Biochemist: A tryptophan sits on a strand at the chosen site of our target, bacterial large ribosomal subunit protein bL9. The binder is a nanobody, and both chains are numbered sequentially rather than by an antibody scheme.

The target sequence is MRVILRTDVPKLGKTGEICEVSAGYARNFLLPQHLAYPATPGAEAKVADEQRIKQRRVEKEHRSLLELAGQLRDVSLTIAVTVGAQDQLYGSVNEREIVEALKQEYSIELEEKNLKLEEPIRQLGVYRVPVRLAENVESMVTVWVVKSDGQHQS

The starting nanobody is QVKLEESGGGLVQAGRSLRLSCAASEHTFSSLNLGWFRQAPGKERESVAVIFSKGDYTSYADSVKGRFTISRDNAKKTLYLQMNSLKPEDTAVYYCAADRPRRGSRDSWGQGTQVTVSS

Modelled complex:
């Protein structure tokens, strides 16, 4: 009996795969639990169309991430901070401040987990902060941490 | 946009010195935050030294502290990097860069100058 999986089934297949199974396994397990449905010619054609659309969407998303990766390499952030004696920061610049600066200045929305900052920035300087957008899509942003004139407002 | 041009690179024996220069075309040079960066083959570009527009603050990568000195001459609109006690690990293309002068503009980068340190 041919069935189309609704979800990943261990040792059988992944969502959307067409599998040949015993009629008993289908009728007593897969179908009642909504893990699969019968593979009619119409259902198979619909699954093929859905896979084509999904693949197009995956490819479009990948291209968009590559474009963003390129854009990020050109991004420069200037974060002005208040310092005390000896030019020590009254805190740190972490992923949150960088994400906020990207959104406010470039309208780029990232999550803190996308930034690979090993430790919070506690000194003035220039930093190349790694960005991971996907498993195989990585980039960098340049962050200038500079001394405020004491009048800086975000 | 600030135009930046590096010079002073070349082949040098380990233990010797080089001085890099970066000429700028910006009228407001004294207000720029400036830096030297380097990129070795197959590596990401890394910060080497930075000098801030407030003139007195400098910052160095740990690998070059005590050996390299960044300085600026505002009258000549020139950024310098004095590189002493050079090591083979210092072999890279060296870039000068200027922080963007205003919101919505980009950092400026030179085309780079090759420094090769032979053992």
């Amino acid at each position: 009996m041919r069935v189309i999986l609704r979800t990943d089934v261990p040792k059988l297949g992944k969502t959307g795969e067409i599998c040949e199974v015993s009629a008993g396994y289908a009728r007593n397990f897969l179908l009642p639990q909504h893990l699969a449905y019968p593979a009619t010619p119409g259902a198979e054609a619909k699954v093929a169309d859905e896979q084509r659309i999904k693949q197009r969407r995956v490819e479009k998303e990948h291209r968009s991430l590559l474009e963003l990766a390129g854009q990020l390499r050109d991004v420069s952030l200037t974060i002005a901070v208040t310092v005390g004696a000896q030019d020590q920061l009254y805190g740190s610049v972490n992923e949150r401040e960088i994400v906020e600066a990207l959104k406010q200045e470039y309208s780029i929305e990232l999550e803190e987990k996308n930034l690979k900052l090993e430790e919070p920035i506690r000194q003035l300087g220039v930093y190349r902060v790694p960005v991971r957008l996907a498993e195989n899509v990585e980039s960098m942003v340049t962050v200038w941490v500079v001394k405020s004139d004491g009048q800086h407002q975000s | 946009q600030v135009k930046l041009e590096e010079s002073g690179g070349g082949l040098v024996q380990a233990g010797r010195s080089l001085r890099l220069s970066c000429a700028a075309s910006e009228h407001t040079f004294s207000s720029l935050n400036l830096g030297w960066f380097r990129q070795a083959p197959g590596k990401e570009r890394e910060s080497v030294a930075v000098i801030f527009s407030k003139g007195d603050y400098t910052s160095y990568a740990d690998s070059v502290k005590g050996r390299f000195t960044i300085s600026r001459d505002n009258a000549k609109k020139t950024l310098y990097l004095q590189m002493n006690s050079l090591k083979p690990e210092d072999t890279a293309v060296y870039y000068c860069a200027a922080d963007r002068p205003r919101r919505g503009s980009r950092d400026s980068w030179g085309q780079g100058t090759q420094v090769t340190v032979s053992s």

How do they meet?

Structural biologist: Every structure and binding effect here, however plausible, is computed rather than measured. The tryptophan is the target's Trp144, and the binder's Asn33 and Asp99 lie against it. CDR2 covers the target's Leu124, Val126 and Val146, while CDR3 makes polar contacts with its Asp74, Ser76, Thr78, Glu105 and Tyr106.

Biochemist: Each step alters the binder and is compared with the best design so far. What does Asp107Glu do in CDR3?

Structural biologist: It ranks better and is carried forward. Asp107 hydrogen-bonds to the target's Ser76 and Trp144, whereas the longer glutamate trades these for a backbone-to-backbone bond with Asp74. Binder Arg106 loses its salt bridge to Asp74, but framework Phe37 gains contact with the target's Thr142 and Trp144, so the benefit may come from a resettled interface.

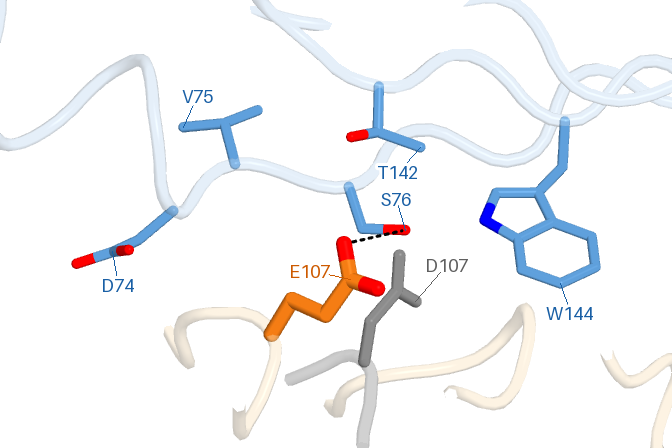
Asp107Glu near target Asp74, Ser76 and Trp144, with the old side chain gray, the new one orange and target residues blue. These views use one predicted model apiece and draw its polar contacts as dashes; the text counts only contacts that most of the models share.

Biochemist: What about Asp99Tyr, Ser105Gly and Glu107Asp together, all in CDR3?

Structural biologist: They rank far worse, and no reliable complex emerges. The original residues make backbone hydrogen bonds with the target's Thr78, Tyr106 and Asp74, respectively. Tyrosine might crowd the site and glycine might loosen the loop, but their effects cannot be separated.

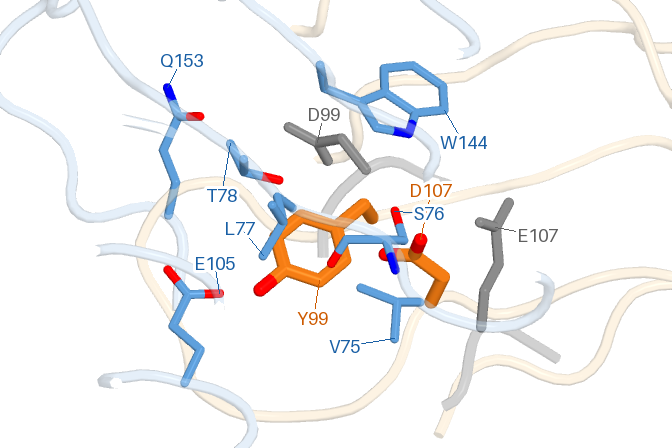
Asp99Tyr and Glu107Asp overlaid on the earlier pose, near target Ser76, Thr78 and Trp144.

Biochemist: And Arg100Ser, in the same loop?

Structural biologist: The calculation disfavors it. Arginine only grazes the target's Thr78, and serine only grazes Ser76. Binder Ser105 loses its backbone bond to target Tyr106, which suggests an indirect effect on the loop.

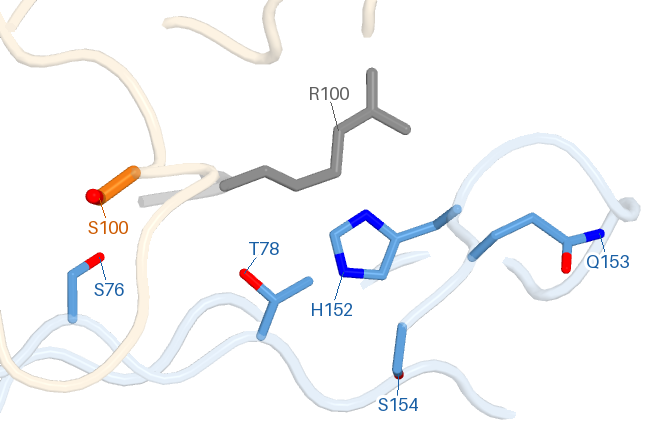
Arg100Ser beside target Ser76 and Thr78.

Biochemist: How does Phe52Arg fare in CDR2?

Structural biologist: It is predicted to be strongly deleterious, leaving the binder's placement uncertain. The phenylalanine rests against the target's Leu124 and Val146, a nonpolar patch that probably offers little to compensate a charged group for its lost water.

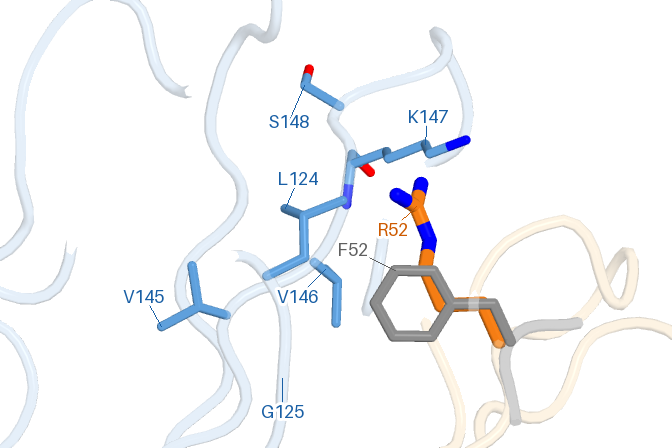
Phe52Arg overlaid on the earlier pose, near target Leu124 and Val146.

Biochemist: Suppose CDR3 takes both Ala98Gly and Arg106Trp.

Structural biologist: That pair ranks much worse, with no dependable binding geometry. Ala98 lies at the fringe of the target's Trp144, and Arg106 leans on its Tyr106. Either added flexibility or a bulky ring replacing a charge could be responsible.

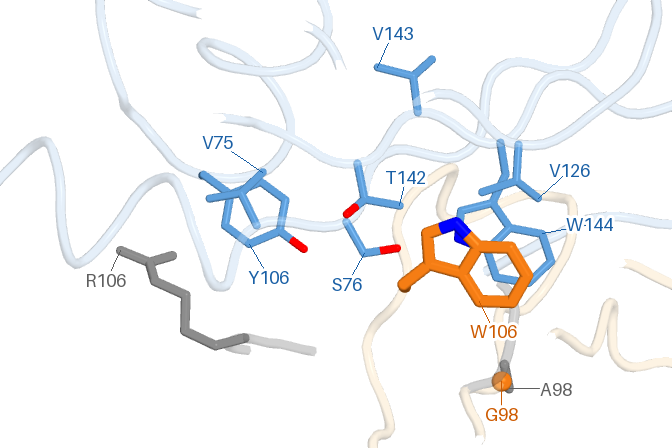
Ala98Gly and Arg106Trp overlaid on the earlier pose, near target Tyr106 and Trp144.

Biochemist: What happens with Arg100Val?

Structural biologist: It ranks worse. Valine keeps no consistent contact where arginine brushes the target's Thr78. Binder Glu44 leaves target Met140, though other contacts form, including a hydrogen bond from binder Asp99 to Thr78. Since serine also falls short, arginine's length or charge may matter in a way the contacts don't reveal.

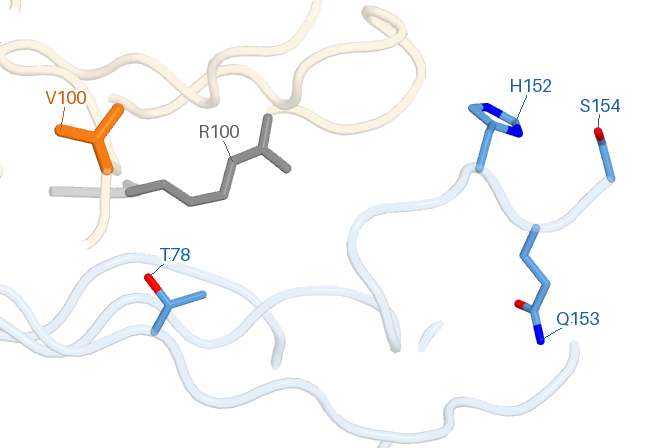
Arg100Val near target Thr78.

Biochemist: And Ala97Leu, at the base of CDR3?

Structural biologist: It is predicted to be neutral and is not kept. Both side chains stay at the margin of the target's Trp144. CDR2 gains contact with target Gly125 and Asp87, while framework Arg45 loses a backbone bond to target Arg128, perhaps an even trade.

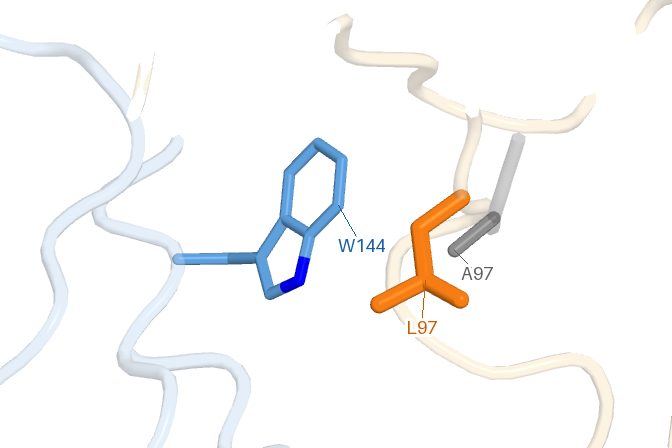
Ala97Leu near target Trp144.

Biochemist: What does reversing a CDR3 charge with Arg103Glu do?

Structural biologist: The ranking hardly moves, so the arginine stays. It bonds to the backbone of the target's Gln104 and lies against Glu105, while glutamate makes no lasting contact. Those interactions seem dispensable, possibly because water competes for them.

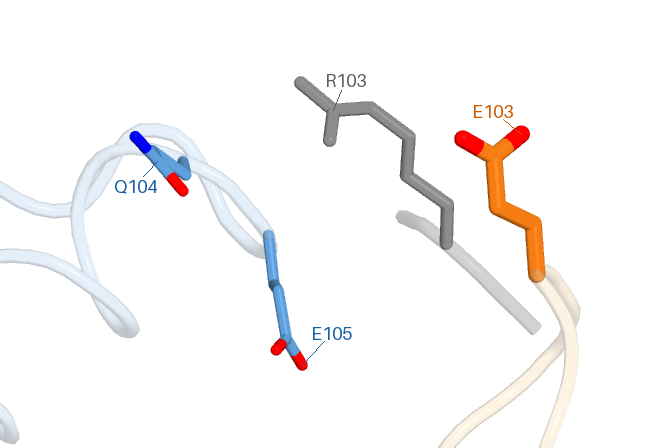
Arg103Glu beside target Gln104 and Glu105.

Biochemist: Next come Gly35Ser in CDR1, Asp56Tyr in CDR2 and Arg106Tyr in CDR3.

Structural biologist: The calculation strongly disfavors the combination and cannot place it with confidence. Beforehand, Gly35 sits just within reach of the target's Trp144, Asp56 forms a salt bridge with Lys147, and Arg106 meets Tyr106. Losing either charge or crowding the tryptophan could hurt, but no single cause is isolated.

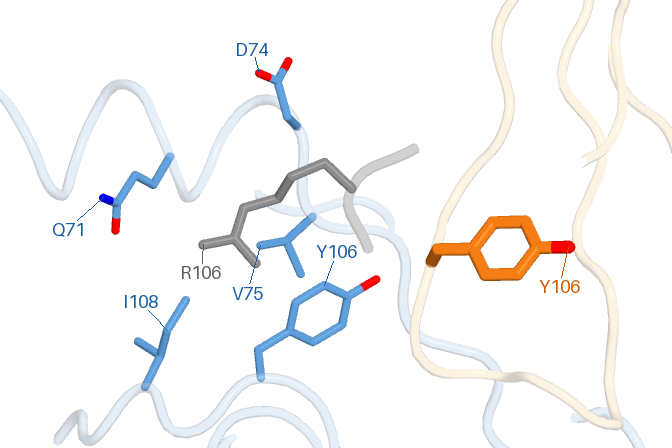
Arg106Tyr overlaid on the earlier pose, near target Asp74 and Tyr106.

Biochemist: What of Arg100Ser, Arg102Asp and Ser105Glu together?

Structural biologist: They rank far worse, again without a trustworthy complex. Arg100 skims the target's Thr78, Arg102 has no regular partner, and Ser105 makes its backbone bond to Tyr106. Arg100Ser is already disfavored alone, and the added acids may make CDR3 too negative for a surface carrying the target's Asp74 and Glu105.

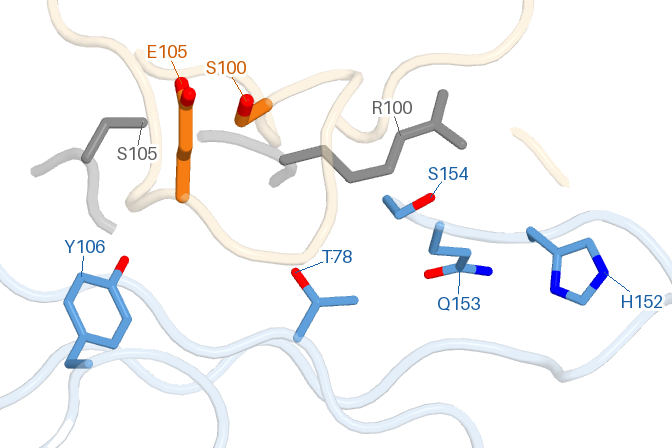
Arg100Ser and Ser105Glu overlaid on the earlier pose, near target Thr78 and Tyr106.

Biochemist: How does Asp99His do?

Structural biologist: It is predicted to be beneficial and joins Glu107 in the best design so far. Aspartate touches the target's Trp144 and makes a backbone bond with Thr78. Histidine hydrogen-bonds to both Ser76 and Thr78 and nestles against them and Trp144. A compact polar ring plausibly suits a spot where hydroxyls adjoin an aromatic surface. Binder Ser105 also gains a backbone bond with Ser76.

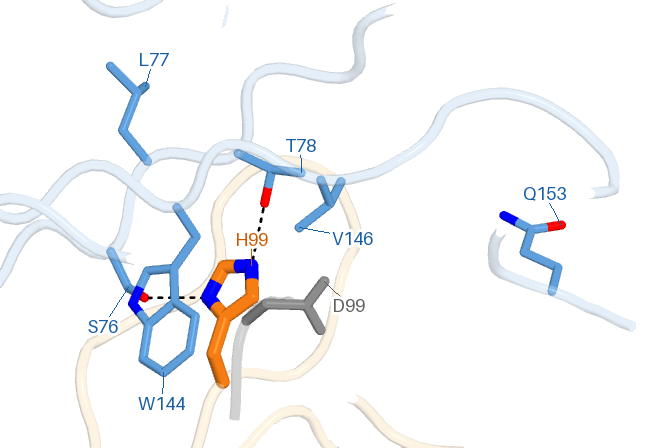
Asp99His among target Ser76, Thr78 and Trp144.

Biochemist: And Arg106Gly by itself?

Structural biologist: That ranks far worse, and the predicted arrangement becomes unreliable. Arg106 now makes only glancing contact with the target's Asp74 and Ser76, which hardly explains so large an effect. It may support the loop's shape or supply useful charge near Asp74, fitting the poor results of the combinations that replace it with aromatics.

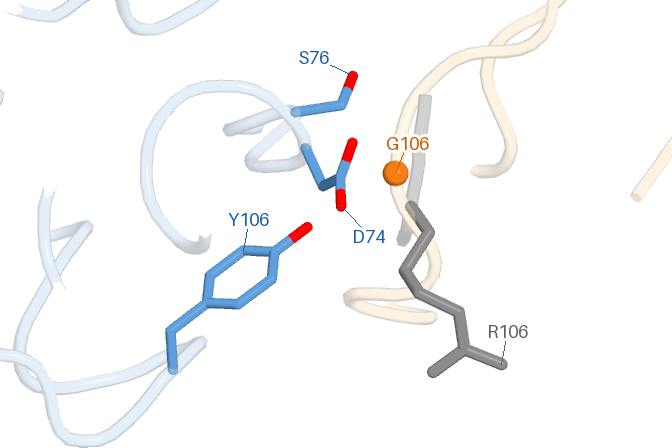
Arg106Gly near target Asp74, Ser76 and Tyr106.

Biochemist: Back in CDR2, what about Phe52Ile?

Structural biologist: It is disfavored by the calculation. Isoleucine retains the target's Leu124 and Val146 and adds Gly125 and Trp144. However, binder Glu107 loses its bonds to Asp74 and Trp144 while gaining one to Thr142, and binder Ser105 loses its bond to Ser76. Branching close to the backbone may shift the binder at CDR3's expense.

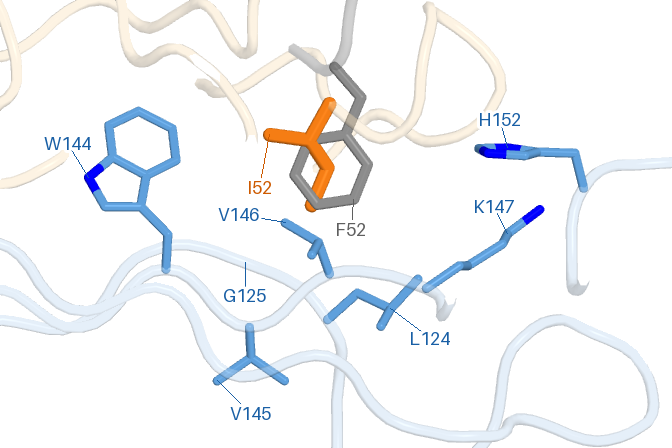
Phe52Ile among target Leu124, Trp144 and Val146.

Biochemist: What follows from Leu34Phe in CDR1, Lys54Arg in CDR2 and Glu107Asp in CDR3?

Structural biologist: The set ranks better, and all are carried forward. Position 34 remains peripheral to the target's Trp144. Arg54 forms a salt bridge with target Asp149, where lysine has no steady partner. Asp107 keeps the hydrogen bonds that glutamate makes to Ser76 and Trp144 in the preceding design, but gives up the backbone bond to Asp74. No one change can take the credit, especially as this undoes the first step.

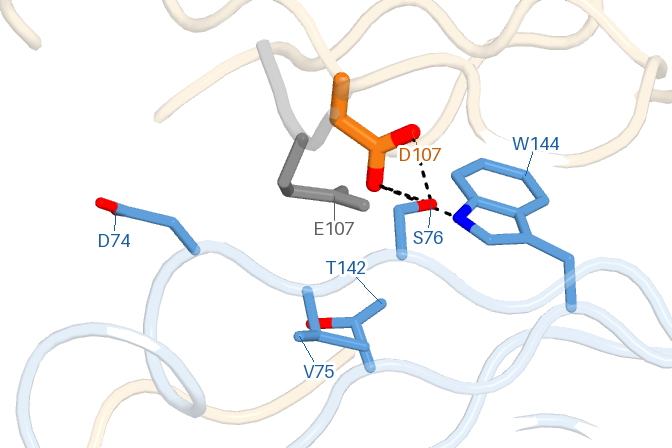
Glu107Asp near target Asp74, Ser76 and Trp144.

Biochemist: And Asp107Leu at that position?

Structural biologist: It is predicted to be highly deleterious. Leucine fits against the target's Ser76, Thr142 and Trp144, but its side chain cannot replace aspartate's hydrogen bonds to Ser76 and Trp144. Both aspartate and glutamate can accept such bonds, so polarity seems more valuable here than nonpolar contact.

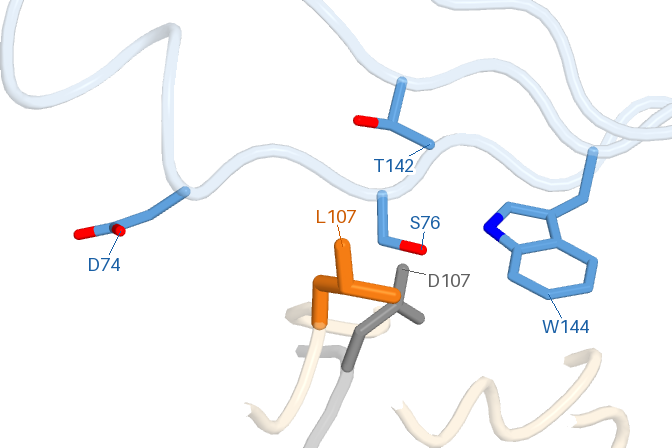
Asp107Leu beside target Ser76, Thr142 and Trp144.

Biochemist: How about Gly35Tyr with Arg100Lys?

Structural biologist: Together they rank much worse. Tyrosine presses against the target's Val126 and Trp144, where glycine makes minimal contact, and lysine, like arginine, only brushes Thr78. Framework Phe37 loses target Val126, and Arg45 loses its bond to target Arg128. The ring may wedge the surfaces apart, though lysine could share the blame.

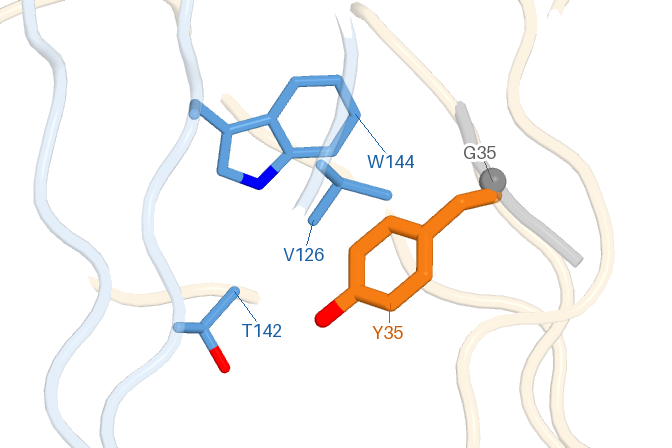
Gly35Tyr near target Val126 and Trp144.

Biochemist: And Phe52Leu in CDR2 with Pro101Arg in CDR3?

Structural biologist: The calculation favors this pair, and both are kept. Leucine holds the target's Leu124, Trp144 and Val146, giving up phenylalanine's contacts with Gly125 and Val145. Proline scarcely reaches target Thr78, whereas arginine lies along Thr78 and Val146 and hydrogen-bonds to the backbone of Lys147. Binder His99 gains bonds to Ser76 and Trp144. Arginine's reach is an appealing explanation, but neither change is tested alone.

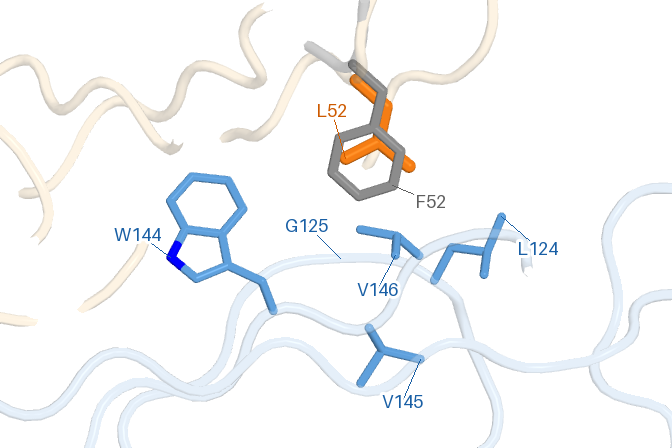
Phe52Leu among target Leu124, Trp144 and Val146.

Biochemist: Which design comes out best overall?

Structural biologist: That last one, which ranks far better than the start and has a confidently predicted interface. It carries Leu34Phe, Phe52Leu, Lys54Arg, Asp99His and Pro101Arg, with position 107 back at aspartate.

Its sequence is QVKLEESGGGLVQAGRSLRLSCAASEHTFSSLNFGWFRQAPGKERESVAVILSRGDYTSYADSVKGRFTISRDNAKKTLYLQMNSLKPEDTAVYYCAAHRRRRGSRDSWGQGTQVTVSS

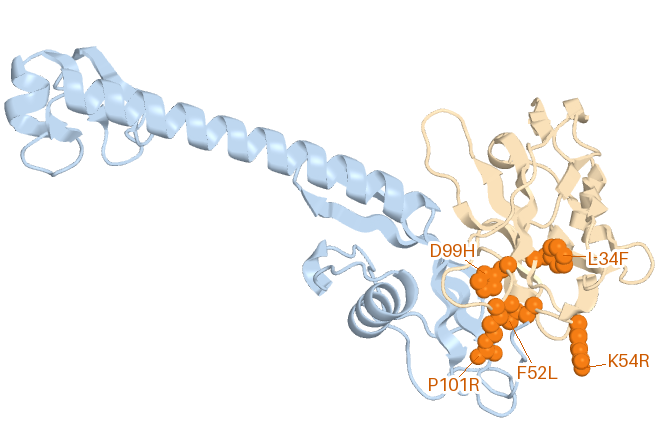
The final complex, with the target pale blue, the binder pale orange and side chains that differ from the start as orange spheres.

Biochemist: So what does this target want from a binder?

Structural biologist: The predictions favor surrounding its Trp144 with nonpolar contacts on one side and hydrogen bonds on the other. Binder Phe37, Val50, Leu52 and Tyr57 cover the stretch from target Leu124 to Val126. Position 52 does best with phenylalanine or, alongside Arg101, leucine. On the polar side, they favor histidine at 99 and an acid at 107, engaging the target's Ser76 and Trp144, with the histidine also bonding to Thr78.

They also favor keeping binder Arg100 and Arg106, the latter ending in a salt bridge with target Asp74. Arg101 and Arg54 belong to favored combinations, although Arg54's salt bridge is absent from the final model. Positions 97 and 103 tolerate the changes tried.

The things to avoid are arginine or isoleucine at 52, leucine at 107, serine or valine at 100 and glycine at 106. Bulk at 35 and extra acids around 102 and 105 are also suspect, though that evidence comes only from combined changes.